The target was the Phage-Barnase-EndoU-ColicinE5/D-RelE like nuclease 3 domain-containing protein from Alicyclobacillaceae, or possibly one domain of it.

Target sequence: MPCKEVFTGHVAIQGEDFRRIQEAADRGQNLWRLSPVRTAQEVGTRHLGFRMNDIYTLVEQYRDADSGLMYAVVRVKHRDCVFLVRLYQPVKQGAGGIWVVQSVVEIT

Starting nanobody, numbered sequentially like the target: QLQLVESGGGLVQAGGSMRLSCAASRNIINYIMGWHRQAPGKQRELVAKIFKLATYYADSVKGRFTISRDNTKNTVYLQMNSLKVEDTAVYYCAAVDVDTNEEYWGQGTQVTVSS

Backbone model:
Amino acid sequence: MPCKEVFTGHVAIQGEDFRRIQEAADRGQNLWRLSPVRTAQEVGTRHLGFRMNDIYTLVEQYRDADSGLMYAVVRVKHRDCVFLVRLYQPVKQGAGGIWVVQSVVEIT
Amino acid sequence: QLQLVESGGGLVQAGGSMRLSCAASRNIINYIMGWHRQAPGKQRELVAKIFKLATYYADSVKGRFTISRDNTKNTVYLQMNSLKVEDTAVYYCAAVDVDTNEEYWGQGTQVTVSS
């Protein structure tokens, strides 16, 4: 049975102001946003149909040569289905930068 | 059982705008709501979907179409701007229950874009 309850494709979260979100993280707020795995989990459970007890694994992190932005790929095992969540850093690159979800694809 | 009823379709000139509505028979907070379309002789394709604050658009409609919802009215909208002849299709509202994985469909509403 396909996992239709998971929201897939290129994702935009309405109302996100990336600079304001980054400023809040700089002040120590919502520090889960500084981790691609935690961001995939928090955004995934709030907006994408994932569950807290799904299995989230960082499988890739790289800098895109064309944009210069840092990207990450988090694998999510949800029931019998496996998804790749692609994230990027829209404001700052590296350890202090927030991560945001770009896309979700099912690979099972 | 969720019932979905589309409205707002019709004839519009190319470059024009149209808003479709999808009225649901129940609260839609825990449903992934979406619009699909099917042109004659083509496969049905996903146009846009929304769940909570997450949205998705097909590349062919990005920047021209906007999906939104009003949970107090149990209604989802598709605002279609800068319409093209290739947007001509029957537009279907669909919902997926995130708890049960069940899928529900409306009857469709015809959108015809004339040049």

All structures and binding outcomes described here were computed, not measured.

The first candidate, Phe51Ile/Asp97Pro, was predicted to reduce binding. In the binder's CDR2, Phe51 had packed against target Phe7, His47 and Leu48, while Asp97 in CDR3 only grazed target Glu5. The variant could not be placed reliably, so poorer packing and a distorted CDR3 both remained possible causes.

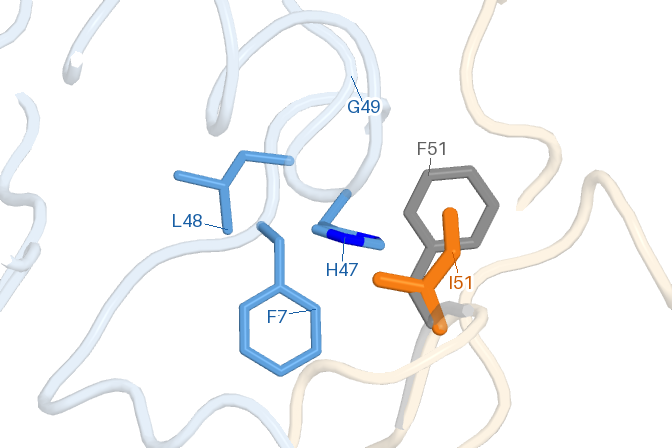
Phe51Ile laid onto the earlier pose near target Phe7, His47 and Leu48, with the old side chain gray, the new one orange and target residues blue. Only one of the repeated predictions is pictured each time, with dashes for its possible hydrogen bonds; a bond that most other predictions lack is treated as absent in the text.

With Asn101Asp/Glu103Asp, predicted affinity fell below that of the working design, still the starting nanobody. In CDR3, Asn101 had hydrogen-bonded to the backbone of target Pro2, Lys4 and Glu5, and Glu103 had formed a salt bridge with target Lys4. No dependable pose emerged, but aspartate lacks asparagine's hydrogen-bond donor and has less reach than glutamate.

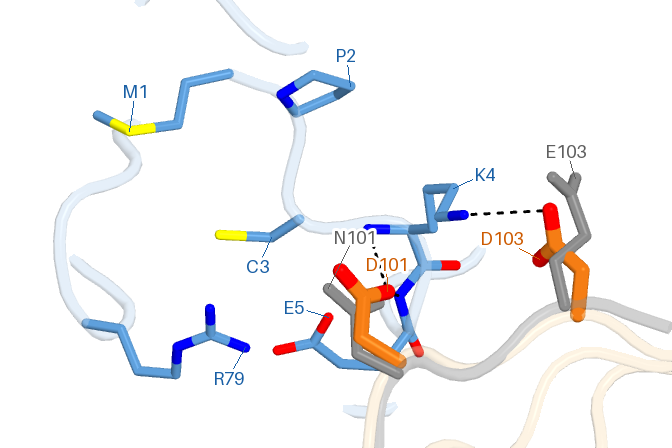
Asn101Asp/Glu103Asp near target Pro2, Lys4 and Glu5.

The binder bearing Ile29Asp/Thr55Ile was predicted to bind far better and became the working design. Position 29 in CDR1 made no persistent target contact before or after. In CDR2, Ile55 lost threonine's side-chain hydrogen bond to target Ala12, but kept the backbone pairing with that residue and the packing against target Gln14. Elsewhere, binder Leu53 gained packing against Gln14, and binder Asn101 ceased packing against target Lys4. These small shifts did not explain so large a gain, and neither mutation could be credited alone.

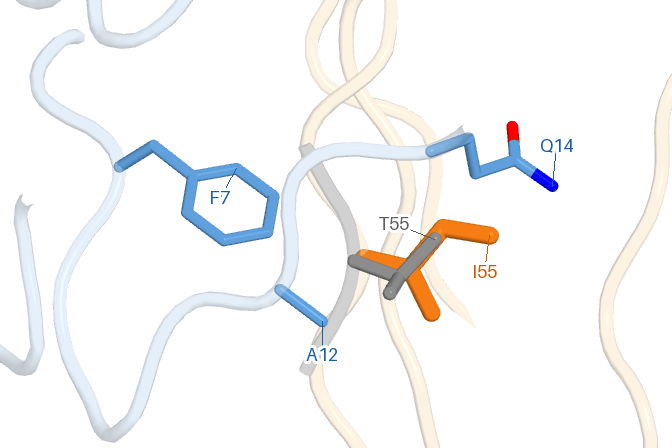
Thr55Ile near target Phe7, Ala12 and Gln14.

Owing to Val98Pro, the modelled complex weakened greatly. Val98 in CDR3 had only brushed target Glu5 and Arg51, yet the variant had no reliable pose. With so little contact at stake, proline's restricted backbone may have been incompatible with the loop in this sequence.

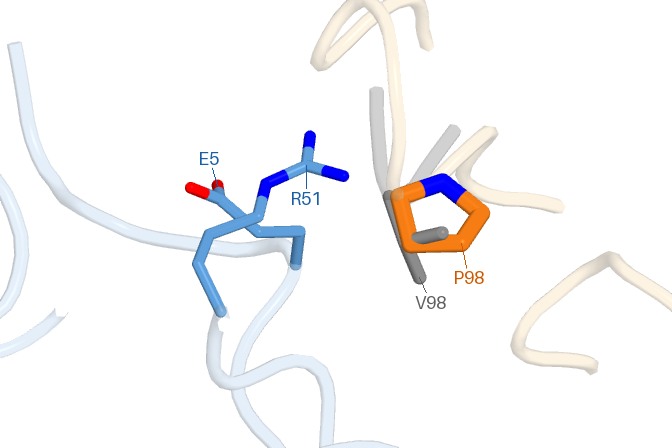
Val98Pro near target Glu5 and Arg51.

For Val96Gln, the prediction was a large reduction in binding. Val96 in CDR3 had rested against target Lys4, whose hydrocarbon stem can suit a small nonpolar neighbour. The longer, polar glutamine may have fitted poorly there, although its placement was uncertain.

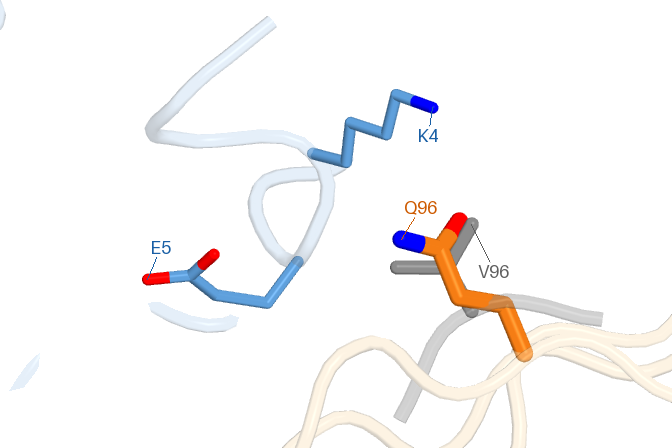
Val96Gln near target Lys4 and Glu5.

Relative to the working design, Ile32Pro/Leu53Tyr sharply lowered predicted affinity. Ile32 in CDR1 had lain against target Glu5, Val6 and Phe7. Leu53 in CDR2 had contacted target Gln14 and His47, pairing with the Gln14 backbone. No trustworthy pose was obtained; proline may have disturbed the binder's backbone, or tyrosine may have been too bulky.

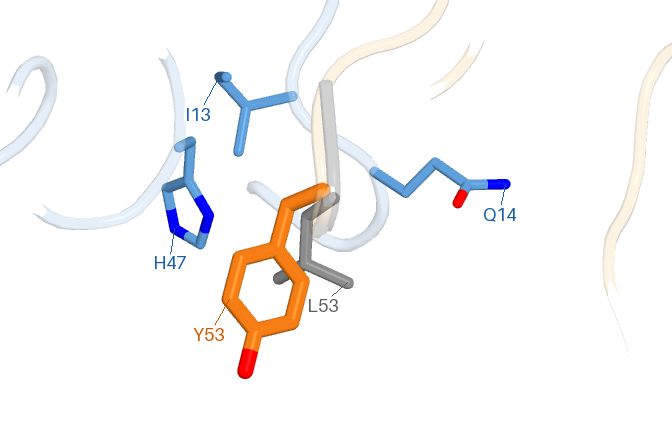
Leu53Tyr laid onto the earlier pose near target Ile13, Gln14 and His47.

The candidate carrying Phe51Leu/Asn101Ser was predicted to bind better than the working design and replaced it. Leu51 retained the packing against target Phe7, His47 and Leu48, suggesting that this patch did not require an aromatic ring. Ser101 hydrogen-bonded to the side chain of target Glu5, whereas asparagine had bonded to the backbone of Lys4 and Glu5. Either mutation could have contributed.

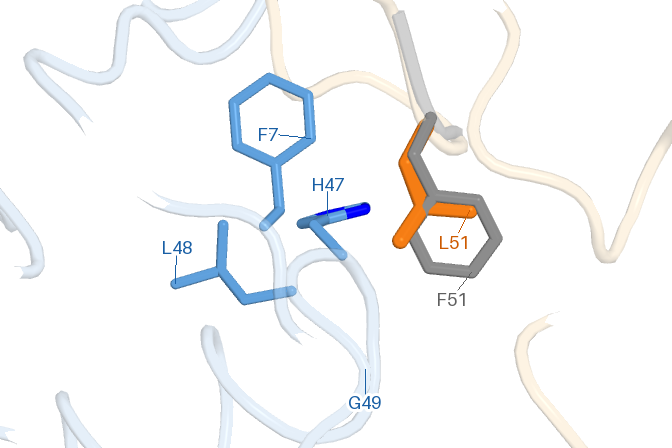
Phe51Leu near target Phe7, His47 and Leu48.

With Leu53Val, the computed complex became much weaker. Val53 touched target Ile13 and His47 but lost both the packing and the backbone pairing with target Gln14. Neighbouring binder Lys52 left target His47 and hydrogen-bonded to the backbone of target Arg46. The shorter, beta-branched valine apparently shifted this stretch of CDR2.

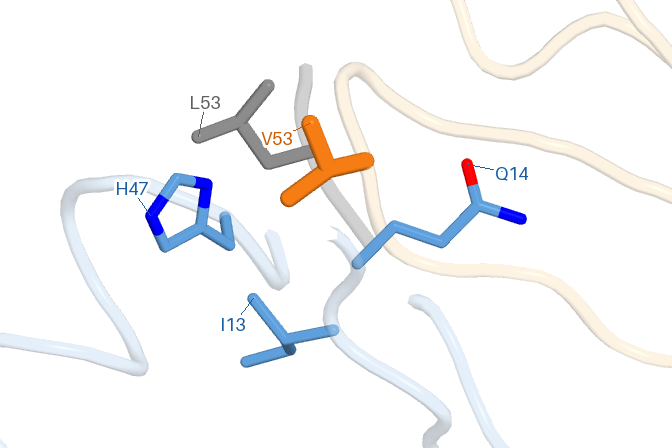
Leu53Val near target Ile13, Gln14 and His47.

Val98Ser/Glu103Asp was predicted to reduce binding. Ser98 gained a hydrogen bond from its backbone to target Arg51, which valine had scarcely reached, and Asp103 preserved the salt bridge with target Lys4. The contacts therefore did not account for the decline.

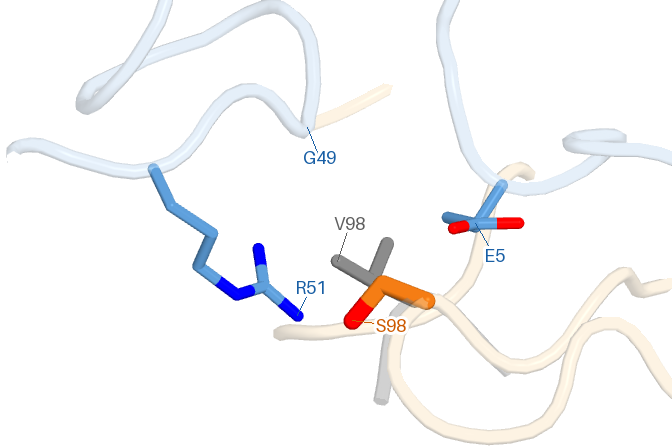
Val98Ser near target Glu5, Gly49 and Arg51.

For Val98Leu/Ser101Asn, expected affinity was lower than that of the working design. Leu98 packed against target Glu5 and bonded through its backbone to target Arg51. Asn101 touched Glu5 and bonded to the backbone of target Pro2, but serine's hydrogen bond to Glu5 was gone. That loss may have outweighed the additions, though it was not tested separately.

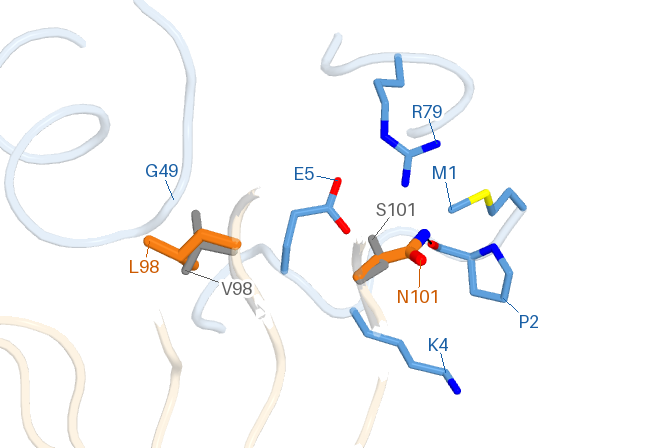
Val98Leu/Ser101Asn near target Pro2, Lys4 and Glu5.

The binder bearing Val98Pro was predicted to hold the target better than the working design and was carried forward. In place of valine's marginal contacts, the Pro98 backbone hydrogen-bonded to target Arg51. Binder Ser101 gained a bond to the backbone of target Pro2, and binder Glu103 added packing against target Lys4, while binder Tyr56 lost contact with target Gly9. The same mutation had fared far worse before Phe51Leu/Asn101Ser was adopted. Proline's rigidity plausibly suited a loop containing Ser101, although an influence of Leu51 could not be excluded.

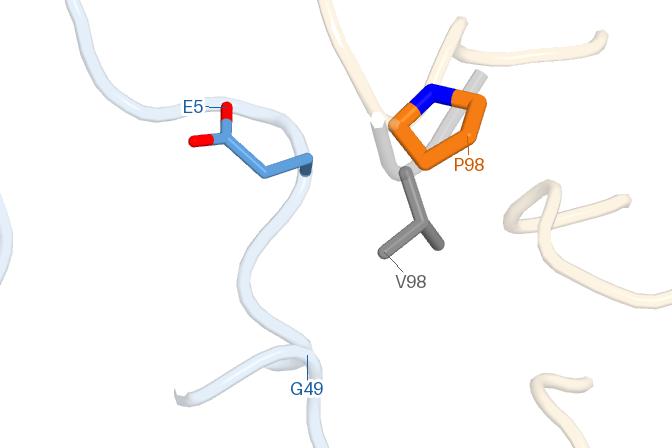
Val98Pro near target Glu5 and Gly49.

Owing to Ile55Thr/Thr100Asp, the modelled complex weakened. Thr55 restored the side-chain hydrogen bond to the backbone of target Ala12, and position 100 remained without a stable target contact. However, binder Pro98 lost its hydrogen bond to target Arg51, and binder Asp99 lost its salt bridge to the same residue. The added charge may have unsettled CDR3, or isoleucine may have suited position 55 better.

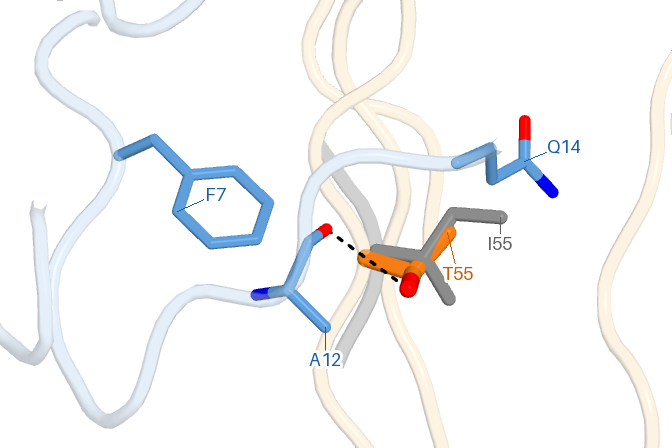
Ile55Thr near target Phe7, Ala12 and Gln14.

Tyr56Asp/Glu103Asp was predicted to leave binding about the same and was not retained. Asp56 in CDR2 kept tyrosine's contacts with target Phe7 and His10 and added a hydrogen bond to the His10 backbone. Asp103 kept the salt bridge with target Lys4 but not the packing, and binder Pro98 and Asp99 again lost their bonds to target Arg51. Gains and losses may have cancelled.

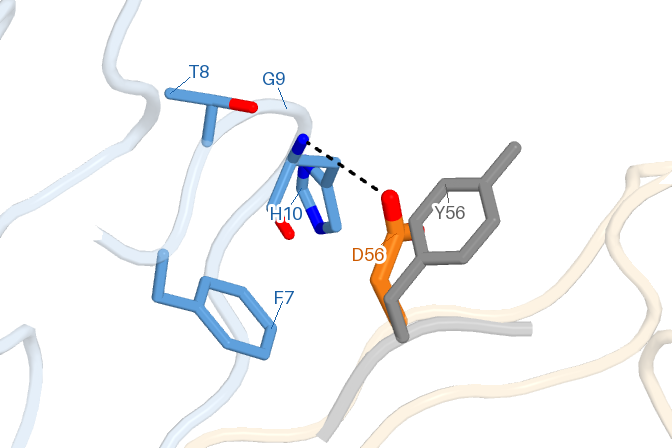
Tyr56Asp near target Phe7, Gly9 and His10.

Relative to the working design, Leu51Asp greatly lowered computed affinity. Leu51 had sat against target Phe7, His47 and Leu48, and the variant gave no credible pose. Burying a carboxylate in this largely nonpolar patch was probably costly.

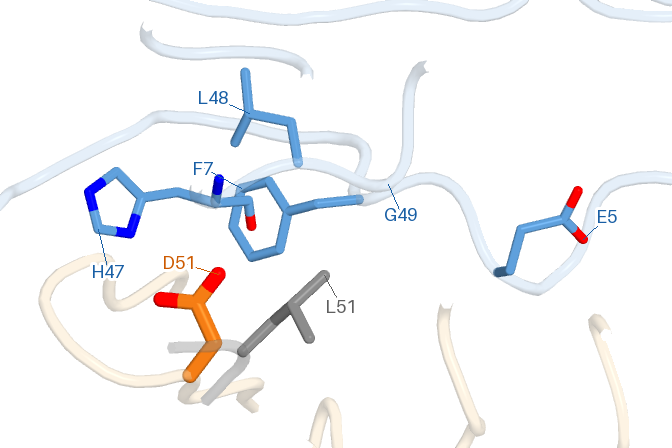
Leu51Asp near target Phe7, His47 and Leu48.

The candidate with Ala54Met/Tyr56Asn was expected to bind far worse than the working design. In CDR2, Ala54 had fitted against target Phe7 and His47, and Tyr56 against target Phe7 and His10. The new arrangement was uncertain, but methionine may have overfilled a small space, and asparagine offered less packing surface than tyrosine. The earlier tolerance of Asp56 pointed tentatively to crowding at position 54.

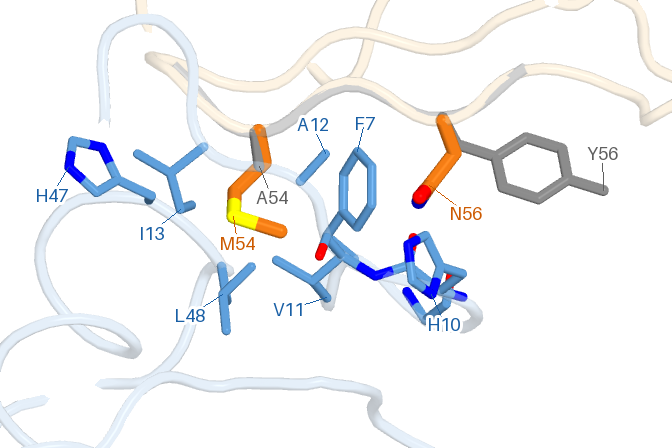
Ala54Met/Tyr56Asn laid onto the earlier pose near target Phe7, His10 and His47.

As a result of Lys52Leu/Asp99Glu, the predicted complex weakened greatly. Lys52 had packed against target His47, whereas Leu52 only skimmed it and target Arg46. Glu99 did not reproduce aspartate's salt bridge with target Arg51 despite its equal charge, and binder Pro98 also lost its bond to Arg51. A hydrogen bond gained between binder Lys49 and target Thr8 evidently did not compensate.

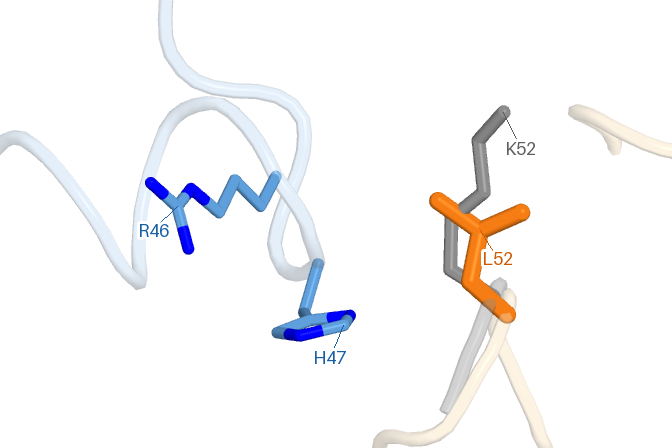
Lys52Leu near target Arg46 and His47.

For Ile32Asp/Leu51Ser, the prediction was much weaker binding. Ile32 had contacted target Glu5 and Phe7, and Leu51 had covered target Phe7, His47 and Leu48. The variant could not be positioned with confidence. Both mutations removed nonpolar partners of Phe7, and Asp32 may also have repelled Glu5.

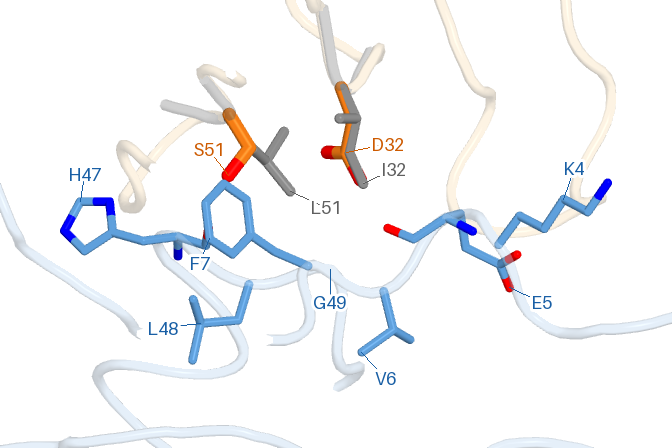
Ile32Asp/Leu51Ser laid onto the earlier pose near target Glu5, Phe7, His47 and Leu48.

The best design overall carried Ile29Asp/Phe51Leu/Thr55Ile/Val98Pro/Asn101Ser. It was predicted to bind far better than the starting nanobody, with a confidently modelled interface.

Final sequence: QLQLVESGGGLVQAGGSMRLSCAASRNIDNYIMGWHRQAPGKQRELVAKILKLAIYYADSVKGRFTISRDNTKNTVYLQMNSLKVEDTAVYYCAAVDPDTSEEYWGQGTQVTVSS

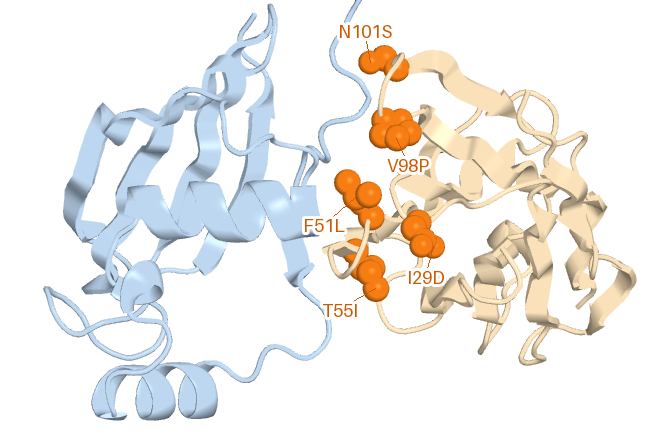
The final complex, with the target pale blue, the binder pale orange and side chains that differ from the start as orange spheres.

The predictions favored a binder that covered target Phe7, His47 and Leu48 with well-fitted nonpolar side chains: isoleucine at 32, leucine at 51 and a small alanine at 54, supported by Lys49 and Lys52. Binder Leu53 and Ile55 paired with the target backbone at Gln14 and Ala12, respectively. Position 56 accepted tyrosine or, alongside Asp103, aspartate. In CDR3, the favored arrangement placed Val96 and an acidic residue at 103 against target Lys4, Ser101 against target Pro2 and Glu5, and Pro98 and Asp99 against target Arg51. Proline at 98 helped only with Leu51 and Ser101 present.

The predictions most directly disfavored aspartate at binder position 51, valine at 53 and glutamine at 96. Less certainly, because the mutations came in pairs, they also argued against proline or aspartate at 32, isoleucine or serine at 51, added bulk at 53 or 54, and replacement of Lys52 or Asp99.